# Tuning an antibody Fv against a TfoX N-terminal domain protein

The target is a bacterial protein containing a TfoX N-terminal domain. The binding site spans parts of two helices, the neighbouring loops and a short stretch of strand.

Target sequence: MTDSEAEYTRVGHHISGAEQSQMFGKPCFKTGGKAFVSYFQDAMVFKLTGDAHTRALALDGAQLFDPSGKGRAMKEWVQVPFAYKDLWPELASAARQYIGG

Starting Fv: VH: QVHLVQSGSELKKPGASVKVSCKASGYNFISLTMKWVRQAPGQGLEWMGWIIIVTGKPAYAQGFTGRFVFSLDTSVDTAFLEISSLKTEDTGIYYCATLIATPVPGDPGSLTIHSVWGRGTLVTVSS VL: QSVLTQPPSASGTPGQSVNISCSGSSSLMRRDTLYWYQQLPGTAPKLLIYRYDKRPSGVPDRFSGSKSDTSASLAISGLRSEDEADYYCATFDTSGSRMLFGGGTKLTVL

Modelled complex:
């Protein structure tokens, strides 16, 4: 397990009510059956809206999540590199708030 | 519009210190990081690192982990670069920069990315 | 050490097209985090292209980007004298947790 995977796991487990799971074969955390974060290629991926989405997408090296690599990026999911791990808890909390419950 | 206003040029002797400021202003300014970029005379661009605005935690690129300090004063929306023990090879233009995302006109479900750069601060270190 | 390599110069005539290349390792270039910056003489850099081929609003469509496994290309069509500038590619280097600039290409419009 890489440092980025370990940090993703730590951040996800600190979100109240979050359960580690999978989304279309990709790791995720869910609450109430709704996925709100994932992990991909040394980055944490967050389901975001509003100001959190806008701010995260503007980070250098951030991008819309496109796990297939075929230009079918998921509009609400922002991939944020491990270099910004100090932002991961805040972004995970925003993602949790977005999905409600 | 978002603007980054940098402090004026500096002329220093080797061994001195300098503190460059970068004040953010304008409506809709929201950013998670501020970056610093150096350009020595006649040379290319060099990322020095960034500071995370929410936490004030800096990250420095290799080669910038000693005499360079990034800091913030969020009460006046200002980032700072401090260089201590100045050397003649520190001569160059120092830029602050960030990226922002805005809605695409006519497609509010999509975002476009823009860069915002200060005009640069020339630091000259000469005996 | 991770490196982005650009030709040091390029030239073209008004109305023509030019391509500026940027090459690196496959691990650097496979991510969707490559940027192109224009630096007009005496000014700060300006973002032209992000994520290999996306233009910020307001950047003319005569600037376009493309990629392969180990390279990216900035294409400038309909060259104008005001395009004379330095052009830098940049990418996020996950192995070094940093942005990495290419060495820059000086474009002359003759």
């Amino acid at each position: 397990m890489t440092d980025s995977e370990a940090e993703y796991t730590r951040v996800g487990h600190h979100i109240s009510g979050a359960e580690q799971s999978q989304m279309f074969g990709k790791p995720c955390f869910k609450t109430g059956g709704k996925a709100f974060v994932s992990y991909f290629q040394d980055a944490m991926v967050f389901k975001l809206t509003g100001d959190a989405h806008t701010r995260a997408l503007a980070l250098d090296g951030a991008q819309l999540f496109d796990p297939s690599g075929k230009g079918r990026a998921m509009k609400e999911w922002v991939q944020v590199p491990f270099a910004y791990k100090d932002l991961w808890p805040e972004l995970a909390s925003a993602a949790r708030q977005y999905i409600g419950g | 519009q978002v603007h980054l206003v940098q402090s004026g040029s500096e002329l220093k002797k080797p061994g001195a210190s300098v503190k460059v400021s970068c004040k953010a202003s304008g409506y809709n300014f929201i950013s998670l990081t501020m970056k610093w970029v150096r350009q020595a005379p006649g040379q290319g661009l060099e990322w020095m690192g960034w500071i995370i605005i929410v936490t004030g935690k800096p990250a420095y690129a290799q080669g910038f982990t000693g005499r360079f300090v990034f800091s913030l004063d969020t009460s006046v929306d200002t980032a700072f670069l401090e260089i201590s023990s100045l050397k003649t090879e520190d001569t160059g233009i120092y830029y602050c920069a960030t990226l922002i995302a805005t809605p695409v006109p006519g497609d509010p479900g999509s975002l476009t990315i823009h860069s915002v750069w200060g005009r640069g601060t020339l630091v000259t270190v000469s005996s | 050490q991770s490196v982005l390599t650009q030709p040091p110069s390029a030239s073209g005539t008004p109305g023509q097209s030019v391509n500026i290349s940027c090459s690196g390792s496959s691990s650097l270039m496979r991510r969707d985090t490559l940027y192109w910056y224009q630096q007009l003489p005496g000014t700060a850099p300006k973002l032209l292209i992000y994520r290999y081929d996306k233009r910020p609003s307001g950047v003319p469509d005569r600037f376009s980007g493309s990629k392969s496994d180990t390279s990216a290309s900035l294409a400038i069509s309909g060259l104008r004298s005001e395009d004379e500038a330095d052009y830098y590619c940049a990418t996020f280097d996950t192995s070094g947790s940093r942005m990495l600039f290419g060495g820059g290409t000086k474009l002359t419009v003759l």

Numbering is sequential along each chain rather than following an antibody scheme. Antibody residues always carry VH or VL, and residues without a chain label belong to the target. All structures and changes in binding described here are computational predictions, and none has been checked by experiment.

In the starting model, VH K35 forms a salt bridge with the target's D60, which also touches VH L99, VL F92 and VL M99. CDR-H2 covers A83, Y84, D86, L87 and E90, while CDR-H3 rests on the helix bearing T54, L57 and A58.

## 1. VH L32Y

VH L32Y, in CDR-H1, is predicted to be harmful. The leucine lies against R55, L59 and L87, whereas the tyrosine meets Q63 and hydrogen-bonds to it in a shifted pose. VH V54 leaves E90, VL F92 leaves A83, and VL Y35 loses its hydrogen bond to the G61 backbone. The ring probably does not fit where the leucine sits, and the starting design is kept.

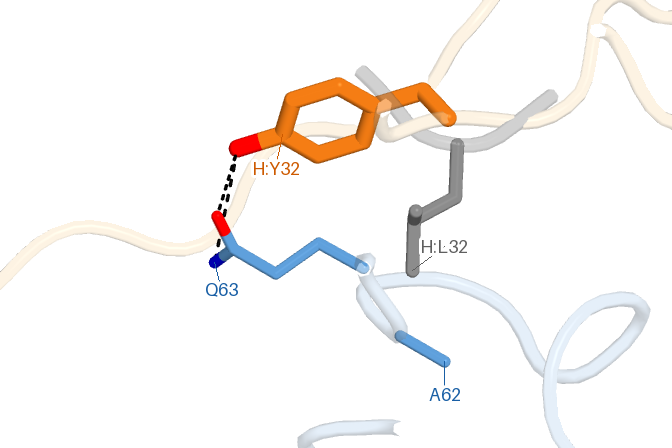
VH L32Y near A62 and Q63, with the old binder laid onto the new pose, the old side chain in gray, the new one in orange and target residues in blue. Only one of the repeated predictions is pictured each time, with dashes for its possible hydrogen bonds; the discussion ignores those that don't recur across predictions.

## 2. VH T33R

At the next CDR-H1 position, VH T33R is predicted to be very harmful. The threonine rests against Y84, but with arginine the antibody cannot be placed reliably on the target. A long, charged side chain may simply have no room beside that ring.

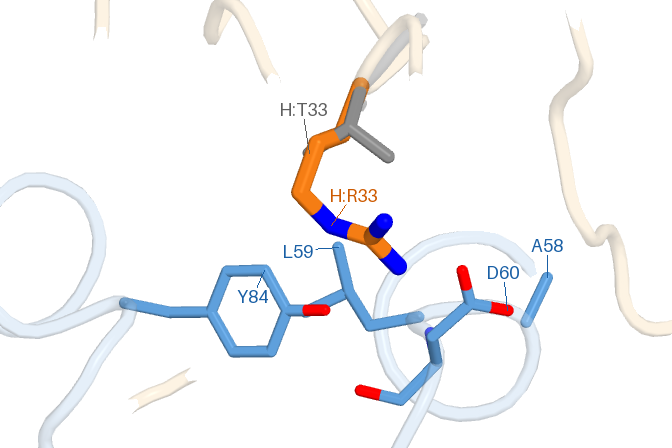
VH T33R laid onto the earlier design's pose, with A58, L59, D60 and Y84.

## 3. VH T55I

The CDR-H2 mutation VH T55I is predicted to be helpful. Threonine only grazes D86, while isoleucine lies against both D86 and L87, suggesting that a larger nonpolar side chain covers this helix better. Elsewhere, VH S31 gains contact with R55, VH I52 with Y84 and VH L111 with T54, although VH L32 loses R55, L59 and L87. This mutant becomes the best design so far.

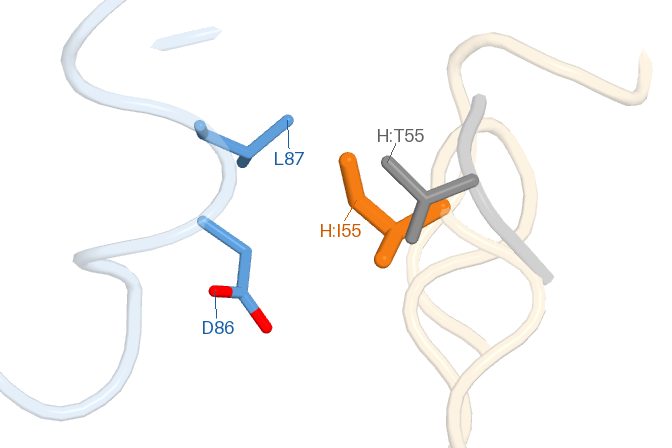
VH T55I beside D86 and L87.

## 4. VL F92K

In CDR-L3, VL F92K is predicted to be harmful. The phenylalanine spreads over D60, G61 and P81. Lysine instead makes a salt bridge with D60 and a hydrogen bond to the A58 backbone, and the antibody adopts a different pose. These polar links apparently cannot replace the broad surface of the ring, so phenylalanine stays.

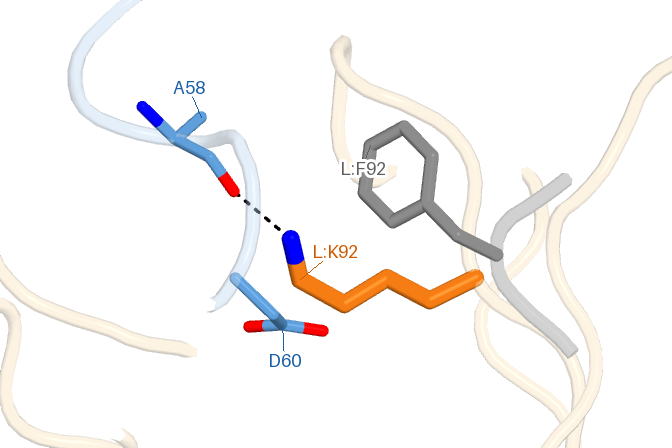
VL F92K with A58 and D60, the old binder laid onto the new pose.

## 5. VH I55V and VH I113T

Together, VH I55V in CDR-H2 and VH I113T in CDR-H3 are predicted to be harmful. The shorter valine still reaches D86 but loses L87, and the threonine gives up the contact that VH I113 makes with L57. VH K57 also ends up near the like-charged K85. Reduced nonpolar contact is a plausible cause, though the cost cannot be assigned to either mutation alone. Both isoleucines are kept.

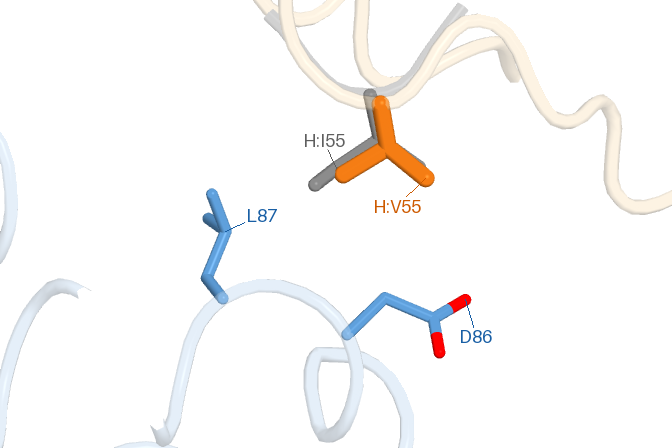
VH I55V beside D86 and L87.

## 6. VH G109Y

VH G109Y, in CDR-H3, is predicted to be harmless, with no clear gain. Despite its size, tyrosine only brushes K75, as glycine does, which suggests a position at the rim of the interface. A backbone hydrogen bond appears between VL D32 and Q63, but the best design so far is unchanged.

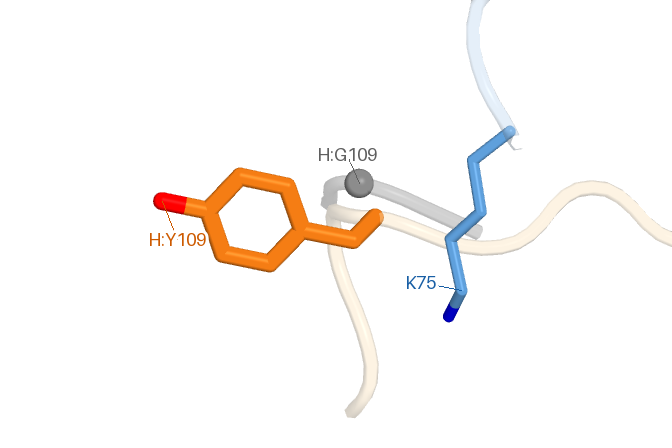
VH G109Y near K75.

## 7. VH K57R and VH L99N

The pairing of VH K57R in CDR-H2 with VH L99N in CDR-H3 is predicted to be helpful. Arginine preserves the lysine's salt bridge with D86. Where the leucine merely leans on D60, asparagine hydrogen-bonds to it, sits against A58 and bonds to the A58 backbone as well. An amide suits a carboxylate and an exposed backbone, which offers a likely explanation, but this mutant does not separate the two mutations. Both are carried forward.

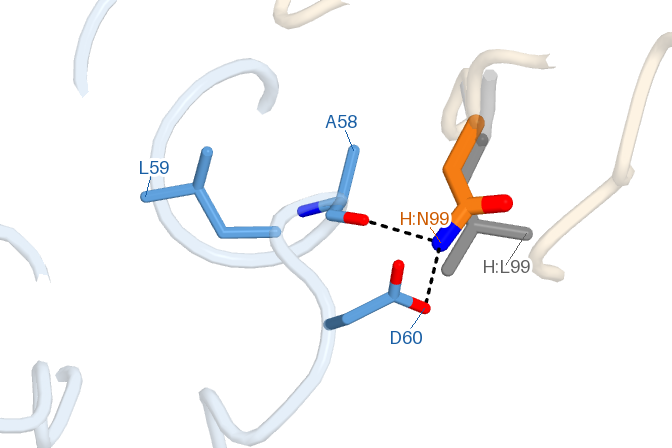
VH L99N with A58, L59 and D60.

## 8. VH G109F

VH G109F is predicted to be harmless but no better. Glycine scarcely reaches K75, whereas phenylalanine settles against T49, H53, K75 and E76, and VH L111 gains H53. The contacts do not explain why this larger footprint brings no benefit. Glycine stays.

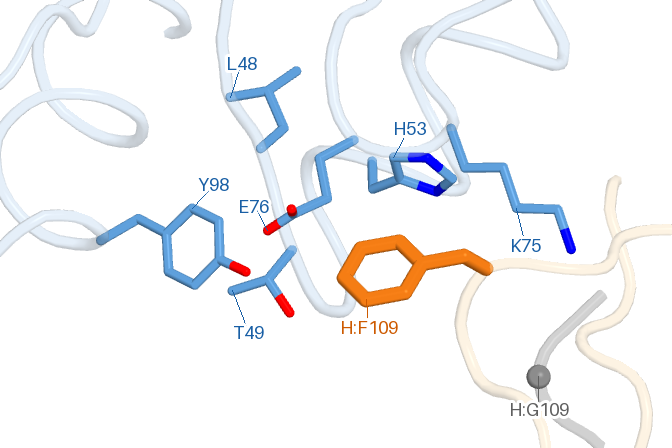
VH G109F among the target's L48, T49, H53, K75, E76 and Y98, the old binder laid onto the new pose.

## 9. VH L111I

The CDR-H3 mutation VH L111I is predicted to be neutral. Both isomers rest on L57, so the exact branching seems to matter little. New contacts of VH A101 with A58 and VH P103 with T54, and a salt bridge from VH D107 to K75, bring no net gain. The mutation is not adopted.

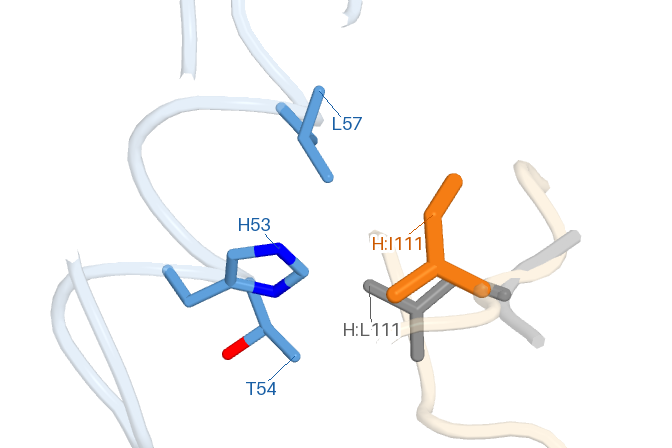
VH L111I beside H53, T54 and L57.

## 10. VH G109A

Adding a methyl group through VH G109A is predicted to be harmless. Alanine, like glycine, makes only glancing contact with K75, and the best design so far stands. With small and aromatic side chains faring alike, this position appears to contribute little.

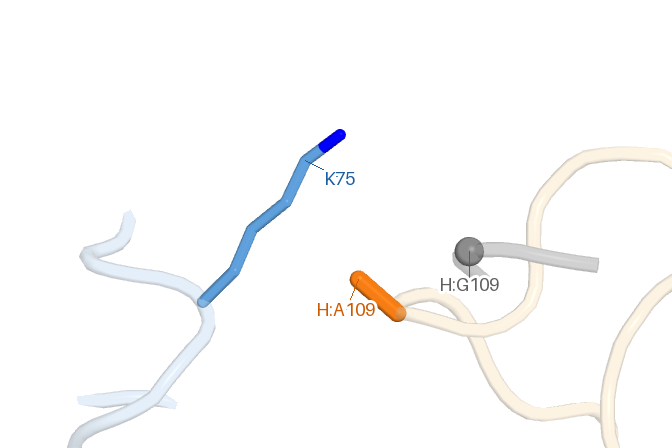
VH G109A near K75.

## 11. VL Y35L

In CDR-L1, VL Y35L is predicted to be harmless, leaving binding about the same. The tyrosine's hydrogen bond to the G61 backbone disappears, and leucine just skims D60. Meanwhile VL D32 gains a backbone hydrogen bond to Q63 but approaches the like-charged D66. The tyrosine's bond may be dispensable, or these changes may cancel. Tyrosine is retained.

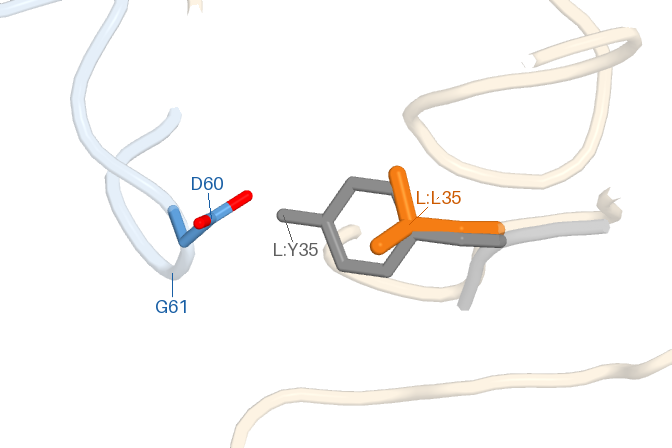
VL Y35L with D60 and G61.

## 12. VH N99L and VH T112E

Combining VH N99L with VH T112E, both in CDR-H3, is predicted to be harmful. The restored leucine touches D60 but cannot make the asparagine's hydrogen bonds to D60 and the A58 backbone. Neither threonine nor glutamate at VH 112 holds a lasting contact with the target. The lost bonds are the more visible explanation, although an effect of the added charge cannot be excluded. Neither mutation is kept.

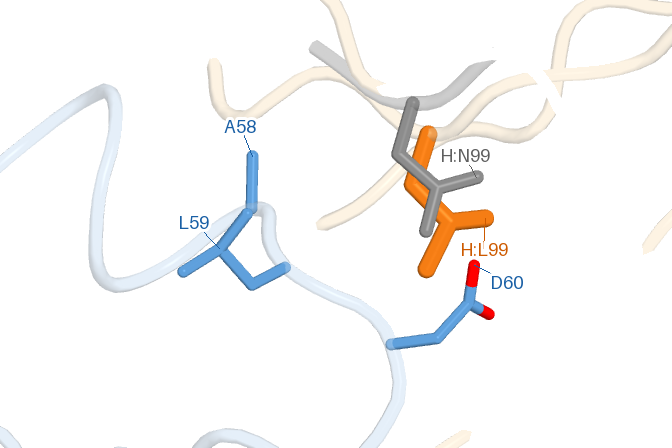
VH N99L with A58, L59 and D60.

## 13. VL M99R

The CDR-L3 mutation VL M99R is predicted to be very harmful. Methionine lies against D60, while arginine forms a salt bridge with it and a hydrogen bond to Y84. VH R57 gains packing against D86, but VL F92 loses P81 and VL S97 loses A83. Since D60 already pairs with VH K35, another bulky cation may add little while disturbing the fit of CDR-L3. Methionine stays.

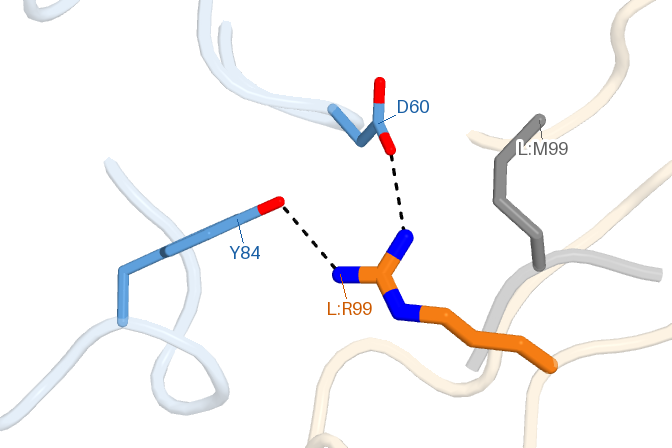
VL M99R with D60 and Y84.

## 14. VH N99Y

VH N99Y is predicted to be strongly harmful. Asparagine fits against A58 and hydrogen-bonds to its backbone and to D60, whereas the tyrosine mutant yields no trustworthy model of the complex. The ring is probably too large for this space.

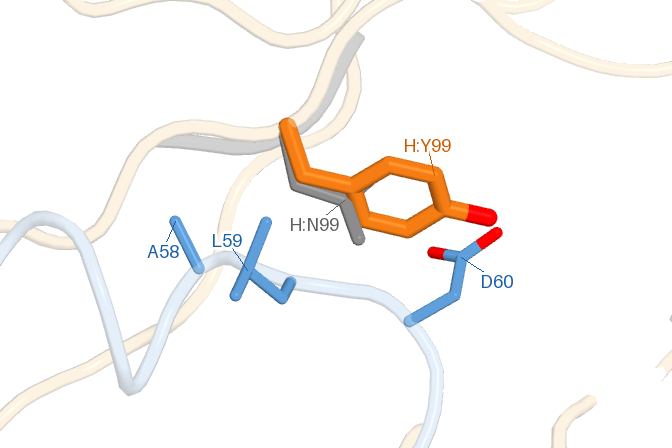
VH N99Y with A58, L59 and D60.

## 15. VH A101N

Further along CDR-H3, VH A101N is predicted to be very harmful. The alanine's methyl group sits against T54, and with asparagine the binding mode becomes uncertain. The loop may run too close to the helix to accept a larger, polar side chain, so alanine remains.

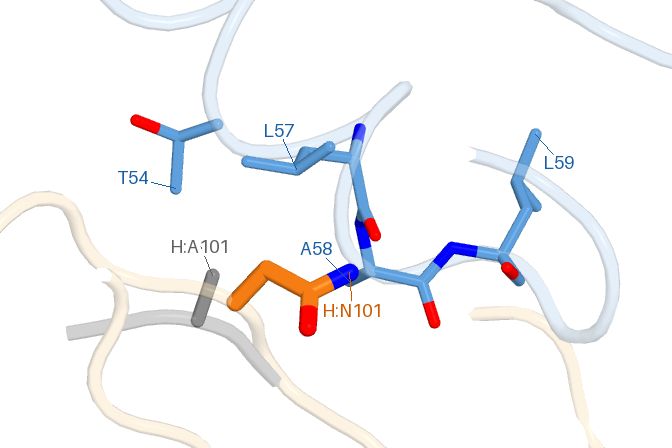
VH A101N laid onto the earlier design's pose, with T54, L57, A58 and L59.

## 16. VH N99A

Shortening the side chain with VH N99A is predicted to be harmful. Alanine hardly reaches A58 and loses the hydrogen bonds to its backbone and to D60. Because this is a single mutation that adds no bulk, it supports the inference that the asparagine itself contributes. Asparagine is kept.

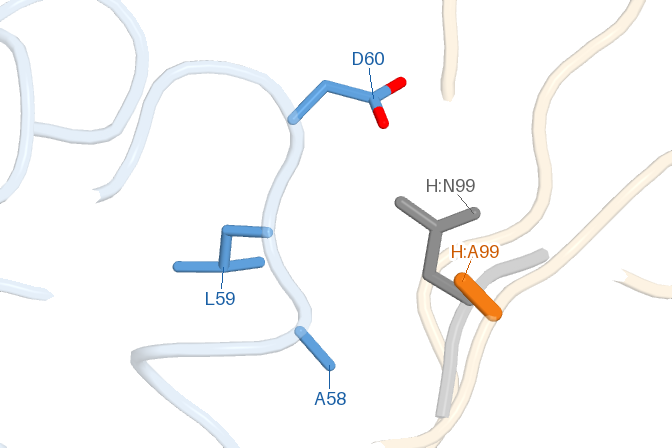
VH N99A with A58, L59 and D60.

## 17. VL D32N

VL D32N, in CDR-L1, is predicted to be helpful. Aspartate rests against Q63 and asparagine touches it only lightly, so the benefit seems indirect. Neighbouring VL R31 gains contact with Q41 and a backbone hydrogen bond to Q63, and VH K35 gains packing against D60. Removing a negative charge may let the loop settle on an acidic surface that includes D42 and D66. The mutation is carried forward.

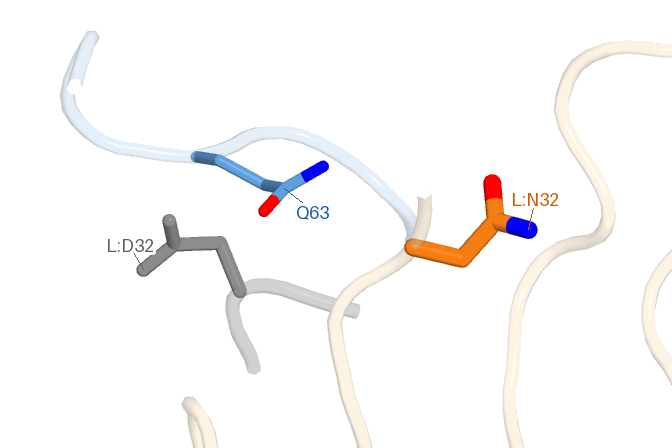
VL D32N near Q63, the old binder laid onto the new pose.

## The resulting design

The best design overall carries VH T55I, VH K57R, VH L99N and VL D32N. It is predicted to be far better than the starting Fv, and its interface is modelled with confidence.

Final Fv: VH: QVHLVQSGSELKKPGASVKVSCKASGYNFISLTMKWVRQAPGQGLEWMGWIIIVIGRPAYAQGFTGRFVFSLDTSVDTAFLEISSLKTEDTGIYYCATNIATPVPGDPGSLTIHSVWGRGTLVTVSS VL: QSVLTQPPSASGTPGQSVNISCSGSSSLMRRNTLYWYQQLPGTAPKLLIYRYDKRPSGVPDRFSGSKSDTSASLAISGLRSEDEADYYCATFDTSGSRMLFGGGTKLTVL

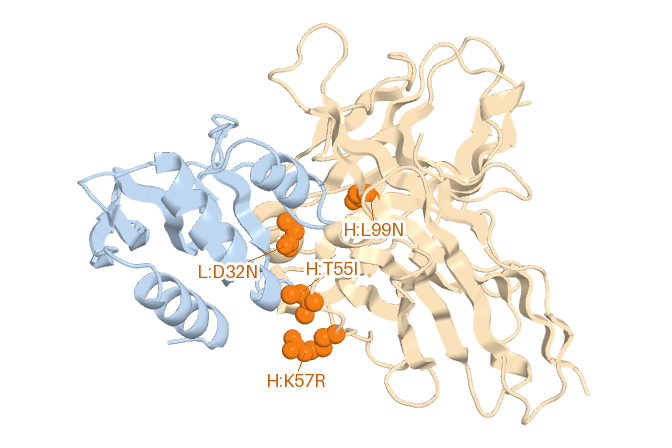
The whole final complex, with the target in pale blue, the binder in pale orange and the side chains that differ from the start as orange spheres.

## What this target wants from a binder

Around D60, the predictions favor a lysine at VH 35 for the salt bridge and a compact amide at VH 99 that also bonds to the A58 backbone. Beside them, the ring of VL F92 and the nonpolar VL M99 fare better than the cations tried there, even though those form salt bridges.

On the helices, the predictions favor closely fitted nonpolar side chains. VH W50, VH I52 and VH I55 cover the patch from A83 to L87, with a positive residue at VH 57 pairing with D86. A small VH A101 and the aliphatic VH L111 and VH I113 line T54, L57 and A58. In CDR-L1, a neutral amide is preferred to an acid at VL 32, next to VL R31, which reaches Q41, D42 and Q63 in the final model.

VH 109, VH 111 and VL 35 tolerate the replacements tried without a predicted gain. The predictions argue against bulkier side chains at VH 32, VH 33, VH 99 and VH 101, against trimming VH 99 to alanine or shrinking VH 55 and VH 113 together, and against crowding more positive charge around D60.